# Side-chain replacements in a minibinder against a Campylobacter ATP/GTP binding protein

The target is an ATP/GTP binding protein from Campylobacter.

Target sequence: MSKKFELILSENELLNLVKILPKDGVIVLKGNLASGKTTLVKQIVKFHGISEVATSPTFSVMQNYGEIYHYDIYNSGFEGILKNGLYENFFEDGLHLVEWGDENLMKLLEKFGLDYCVVEIENLDKKRKYKVSYA

Starting binder sequence: PDFEALFERLREVAGEDAGEFAEMYYKHASKQLAKGASREKMERLMAKVEEKVEELLQSMNPEQQRALEEFKDGLEEYVRRGVEELERRRGQ

This is the structural model for those sequences.
């Protein structure tokens, strides 16, 4: 049974979201440019005790910080995940954070029975709205 | 079990996506065994497979269910034997 909720948070309240997000599986991050996807990734990485400062792997498509795999498919789209079998990495244990994930990615995850949640981020003046849906 | 035959049967009765599901889980299991994955890791993998298989069975007809169950049982045996072999080689 799918579960949905919304939070409206300022940046300094973001831990309230991070602590209730899944600790493994796939999190698909959606939102326009400058919506705060990378900021959320940084907080998730920090919450897991990782001292590295996360940056979007726009050119490499994927990089990892310990057990966290960070993907950015803004340039390559879904085809970047297919190239060289990169999507096989989603089967590895850990937390997979995908910036700019789309409907094709979600269909792939569903085809293979891989659990995921979607975090959609909207700017609301000095705060952001986070819509979380579990699949 | 002859996994190629199992994948082909799944494709025939349940479609290409069912075959790809099975093939990817077999590939992943085989990769983890080749890397020397622990019994605990392989048990978690099989628990995930069983959970997803149970979800898929709810939308399948009996012939499709039989084909998917044959795959699950074959994968279970494959993983069990693989884990036993790894433990034997570690100086058992």

Every structure and effect described here is a computed prediction, unconfirmed by experiment.

## 1. L6M and E51R

Replacing binder residues L6 and E51 together is computed to be favorable. Position 6, in helix 1, has no persistent target contact before or after. In helix 3, E51 also has none, but R51 forms a salt bridge with target D115 and a hydrogen bond to the backbone of target G113. Presenting a positive charge to an aspartate is the likely benefit, although neither replacement is tested alone. This design becomes the incumbent, the best so far and the basis for the next replacement.

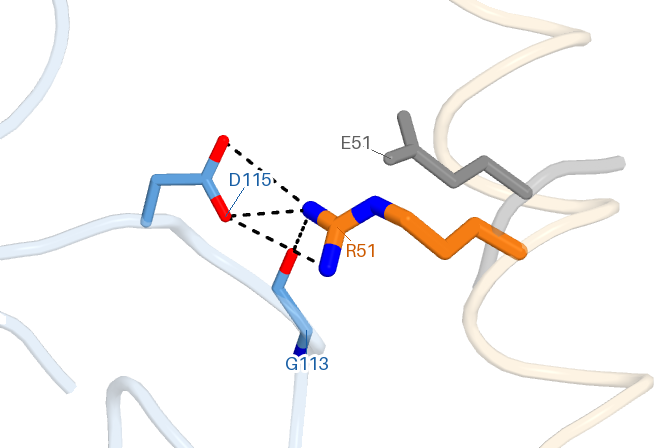
E51R beside target G113 and D115, with the old side chain in gray, the new one in orange and target residues in blue. Dashes in these pictures mark polar contacts in a single prediction; some don't hold up in repeat predictions, and the text doesn't count them.

## 2. E20Y

With E20Y in binder helix 2, predicted binding is reduced. E20 forms a salt bridge with target K111, which a neutral tyrosine cannot reproduce. The variant cannot be placed reliably on the target, so the missing charge is only a plausible cause. The incumbent keeps E20.

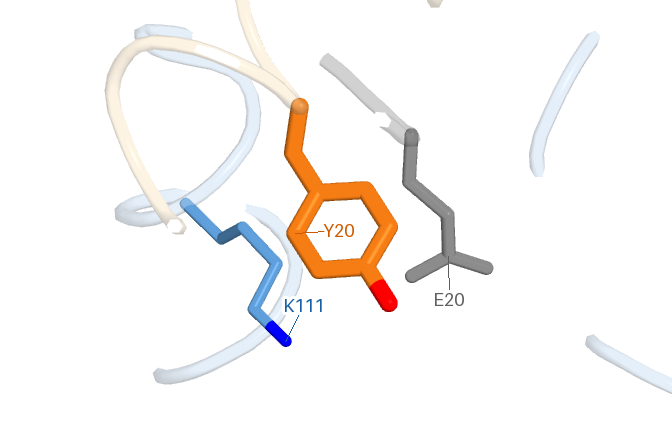
E20Y with target K111.

## 3. R51G and K52R

The helix 3 pair R51G and K52R is computed to be unfavorable. Glycine gives up the arginine's contacts with target D115 and G113. R52, like the lysine before it, hydrogen-bonds to the backbone of target E110 and rests against G113, but it no longer lies against K111. Losing R51 may matter most, and glycine also tends to destabilize helices, but the replacements cannot be separated. Neither is kept.

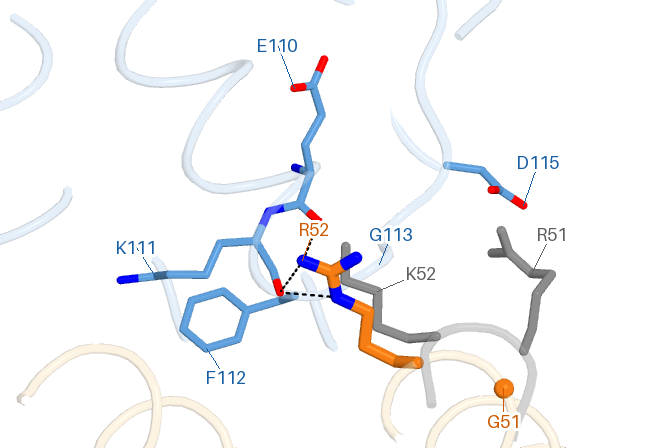
R51G and K52R near target E110, K111, G113 and D115.

## 4. K41L and K52S

Predicted binding is greatly reduced when helix 3 receives K41L and K52S. In the incumbent, K41 only grazes target E92 and D93, while K52 bonds to the target's E110 backbone and lies against K111 and G113. The variant has no dependable modelled position. Serine may be too short to do the work of K52, but the pair also removes positive charge near an acidic loop. Both lysines stay.

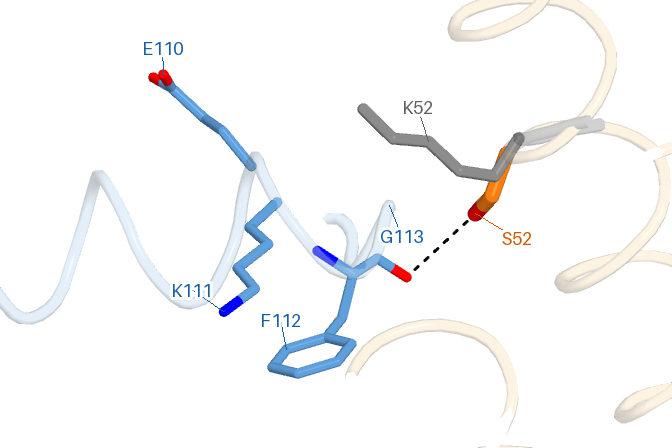
K52S with target E110, K111, F112 and G113.

## 5. Y25W

Y25W, in helix 2, is computed to be strongly favorable. The tyrosine lies against target F91 and F112 and hydrogen-bonds to the F112 backbone. Tryptophan preserves that bond and the F91 contact, while its nonpolar contact shifts from F112 to target L114. The larger indole ring probably fills this hydrophobic patch better while still offering a hydrogen-bond donor. The W25 design is the new incumbent.

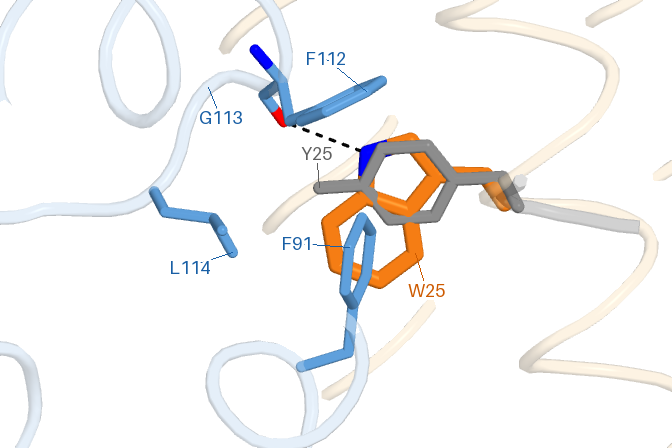
Y25W among target F91, F112, G113 and L114.

## 6. Q32R

Q32R in helix 2 leaves predicted binding reduced. The glutamine's hydrogen bond to target E92 gives way to a salt bridge and close packing, but binder K35 loses its own salt bridge with E92. The arginine appears to displace an existing partner, so a new charge pair need not be a net gain. Q32 remains.

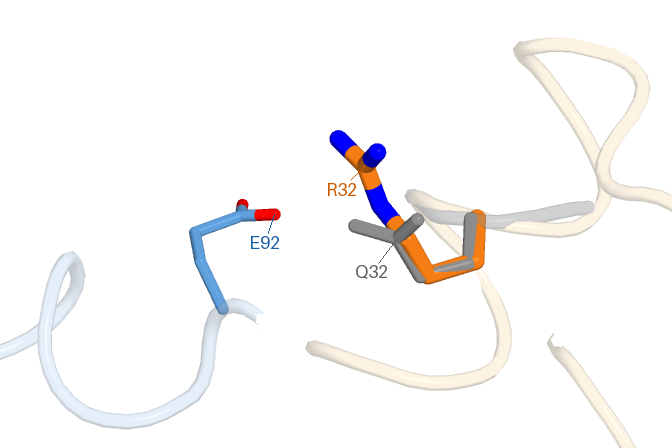
Q32R next to target E92.

## 7. M24N

After M24N in helix 2, predicted binding is essentially unchanged. Methionine nestles among target Y87, E88, F91 and F112. The shorter, polar asparagine still touches F91 and F112, loses E88 and forms a hydrogen bond with Y87. That bond may compensate for the lost packing. With no clear gain, the incumbent retains M24.

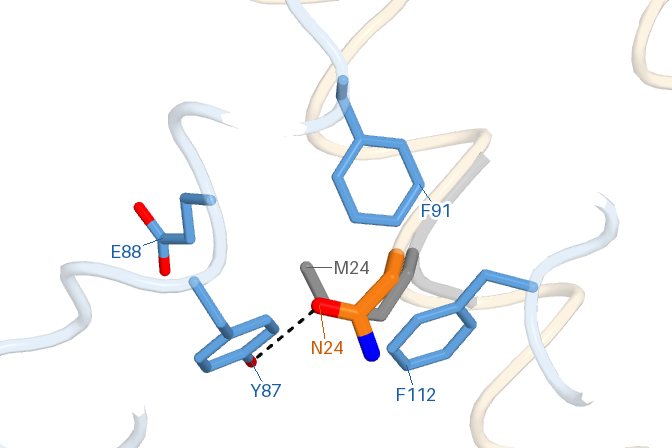
M24N among target Y87, E88, F91 and F112.

## 8. F21Y and K48R

Together, F21Y in helix 2 and K48R in helix 3 are computed to be unfavorable. Either ring at position 21 sits against target F112. R48 maintains the lysine's salt bridge with target D93 and adds a hydrogen bond to the target's F91 backbone. These contacts do not explain the decline, and it cannot be assigned to either replacement. The pair is dropped.

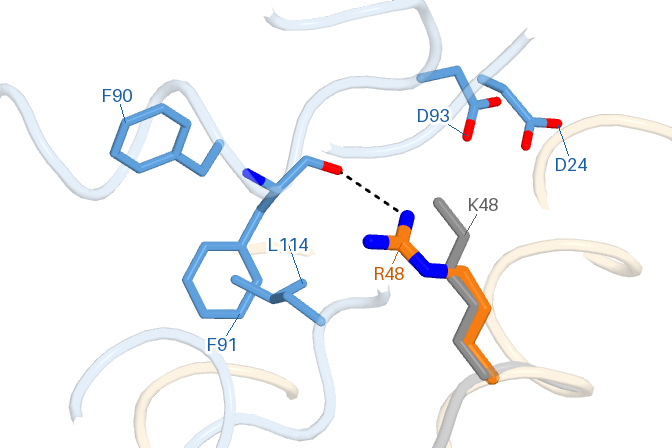
K48R near target F90, F91, D93 and L114.

## 9. D17I

Predicted binding is reduced by D17I in helix 2. Aspartate both touches target K111 and forms a salt bridge with it, whereas isoleucine keeps only the touch. This suggests that the negative charge is what makes the position useful. D17 stays.

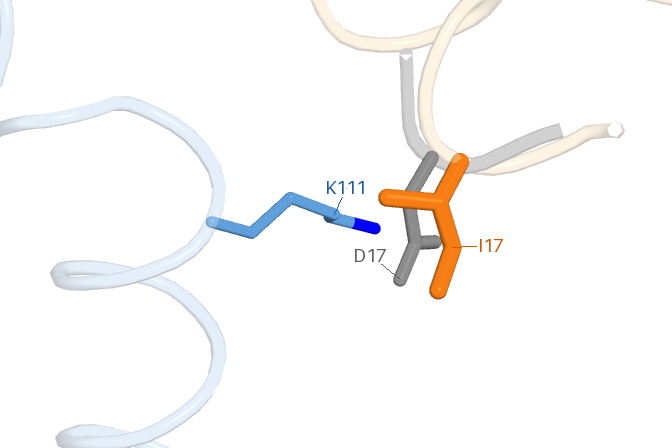
D17I beside target K111.

## 10. W25Q

The replacement W25Q is computed to be strongly unfavorable. Glutamine still hydrogen-bonds to the backbone of target F112, but the ring's packing against F91 and L114 disappears. Binder H28 also loses its contact with target E92. The hydrogen bond alone seems a poor substitute for a broad nonpolar surface, and the incumbent keeps W25.

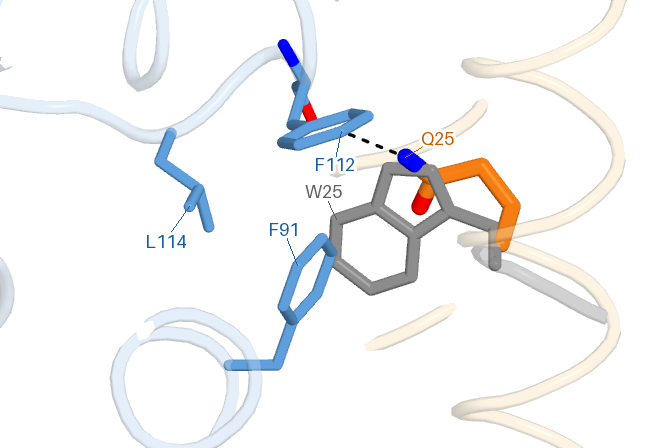
W25Q with target F91, F112 and L114.

## 11. Q32V

Q32V leaves predicted binding about the same. Valine cannot make the glutamine's hydrogen bond to target E92 and has no lasting target contact. That bond therefore seems dispensable, perhaps because binder K35 already pairs with E92. The incumbent stands.

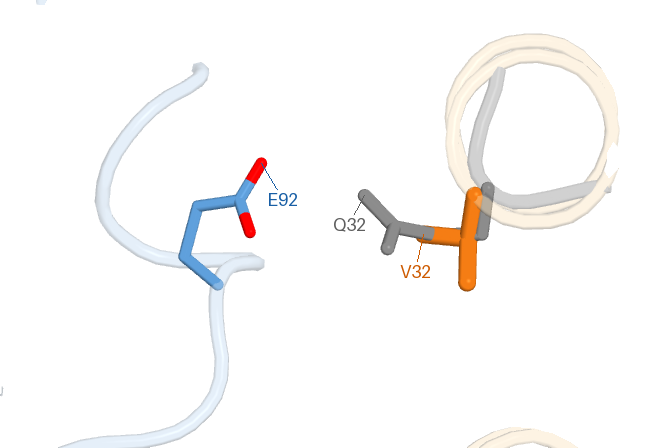
Q32V near target E92.

## 12. H28L

With H28L in helix 2, predicted binding is sharply reduced. The histidine hydrogen-bonds to the backbone of target F91 and fits against F91 and E92. Leucine offers bulk but has no side-chain donor for that bond. This is a reasonable explanation, though the variant's placement is too uncertain to confirm it. H28 is retained.

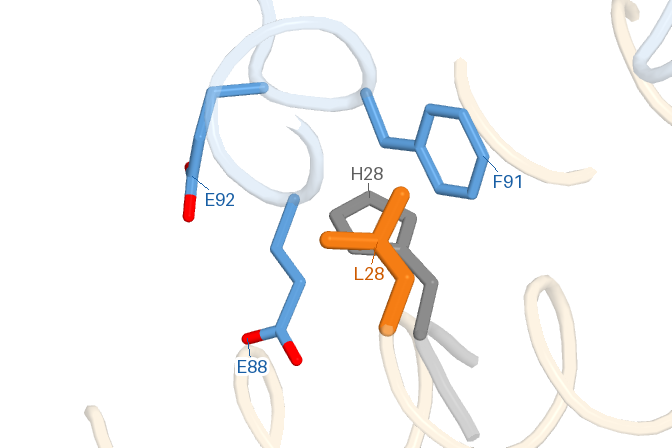
H28L with target E88, F91 and E92.

## 13. W25I

W25I is computed to be unfavorable by a large margin. No trustworthy arrangement of the complex emerges, but isoleucine has neither the flat ring that meets target F91 and L114 nor a donor for the F112 backbone. Taken with the tyrosine and glutamine designs, this suggests that position 25 needs aromatic bulk and that hydrophobicity alone is insufficient. W25 stays.

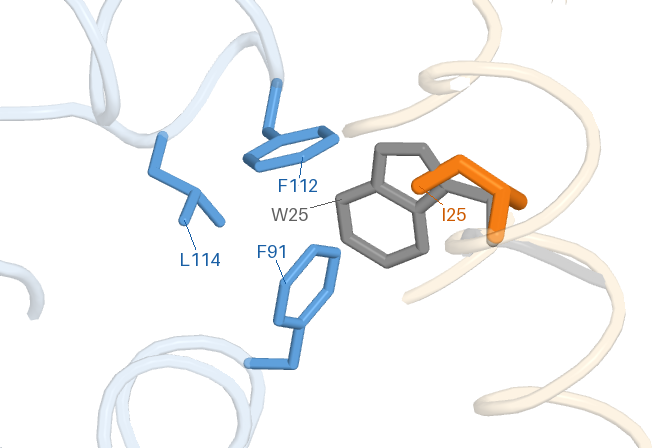
W25I, laid onto the earlier design's pose, with target F91, F112 and L114.

## 14. Q32H

For Q32H, predicted binding is reduced. Histidine keeps a hydrogen bond to target E92, and binder K41 gains a salt bridge with target D93, but the bridge from binder K35 to E92 is lost. Arginine disrupts the same bridge, while the harmless valine does not. Leaving K35 undisturbed thus appears more important than any bond from position 32, and the incumbent keeps its glutamine.

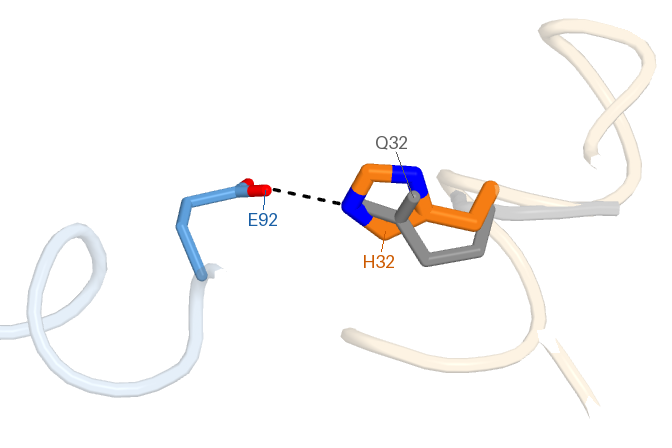
Q32H beside target E92.

## 15. A18V

A18V, in helix 2, is computed to be favorable. Neither alanine nor valine makes sustained contact with the target, so the contacts do not account for the gain. Valine might adjust the binder's internal packing, but that is conjecture. The V18 design becomes the incumbent.

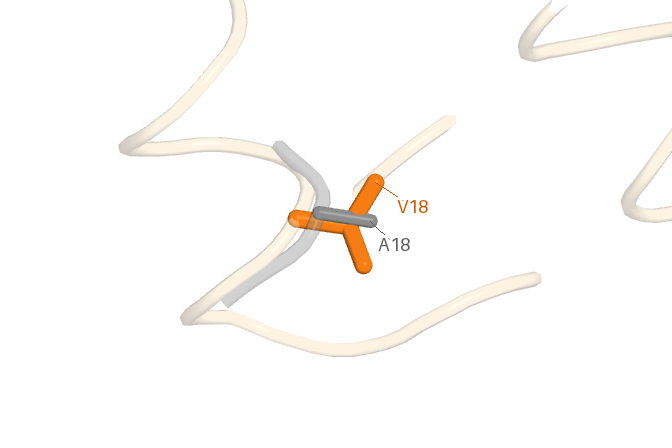
A18V, with no target residue close enough to be drawn.

## 16. F21E

Predicted binding is greatly reduced with F21E. Phenylalanine rests against target F112, and glutamate would put a charge beside that nonpolar ring. The variant's position on the target is unreliable, so this mismatch remains an inference. F21 is kept.

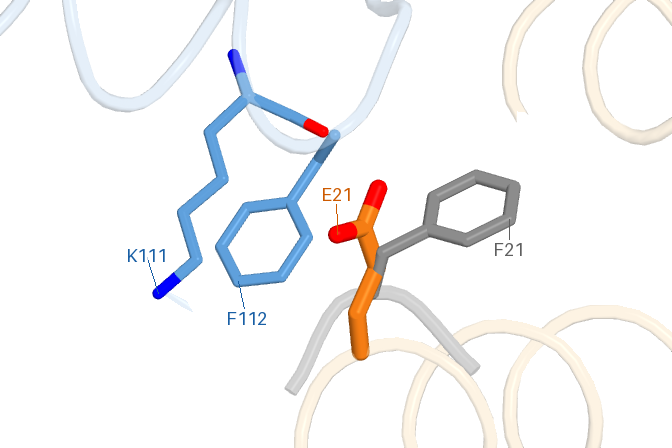
F21E near target K111 and F112.

## 17. D17S and K31S

The helix 2 pair D17S and K31S is computed to be unfavorable. S17 still touches target K111 but forms no salt bridge, and S31 loses the lysine's marginal contact with target E92. The result echoes D17I and points to the lost negative charge, although K31S may contribute. Neither replacement is carried forward.

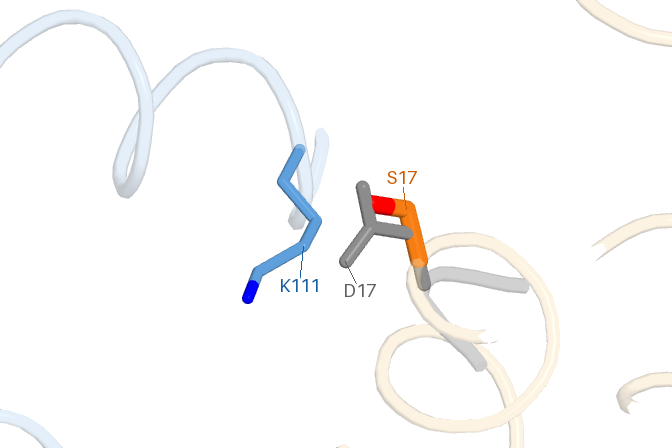
D17S beside target K111.

## The best design and what the target wants

The best design is that of step 15, which carries L6M, A18V, Y25W and E51R. Its modelled interface is confident, and its predicted binding is greatly improved over the start.

Final binder sequence: PDFEAMFERLREVAGEDVGEFAEMWYKHASKQLAKGASREKMERLMAKVERKVEELLQSMNPEQQRALEEFKDGLEEYVRRGVEELERRRGQ

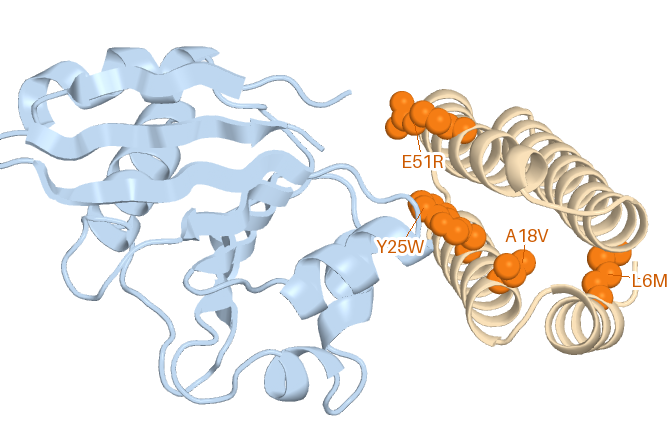
The whole final complex, with the target in pale blue, the binder in pale orange and side chains that differ from the start as orange spheres.

The predictions favor a binder whose helix 2 covers the hydrophobic patch of target F91, F112 and L114. Binder position 25 needs a large aromatic side chain with a hydrogen-bond donor, and tryptophan is the best of those tried. Phenylalanine suits position 21, and histidine at 28 combines packing with a bond to the target's F91 backbone. Position 24 accepts methionine or asparagine. Valine is preferred to alanine at 18, for reasons the contacts do not reveal.

Around this patch, the predictions favor complementary charges. Acidic binder residues D17 and E20 face target K111. Binder K35 pairs with target E92, R44 and K48 with D93, R51 with D115, and K27 with E88, while K52 reaches the target's E110 backbone. Support for these basic residues comes from modelled contacts and combined replacements, so their individual importance is less certain.

The predictions argue against losing the ring at binder position 25, placing an acid at 21 or leucine at 28, and neutralizing 17 or 20. They also disfavor side chains at 32 that disturb the salt bridge between binder K35 and target E92, even when the newcomer makes an attractive contact of its own.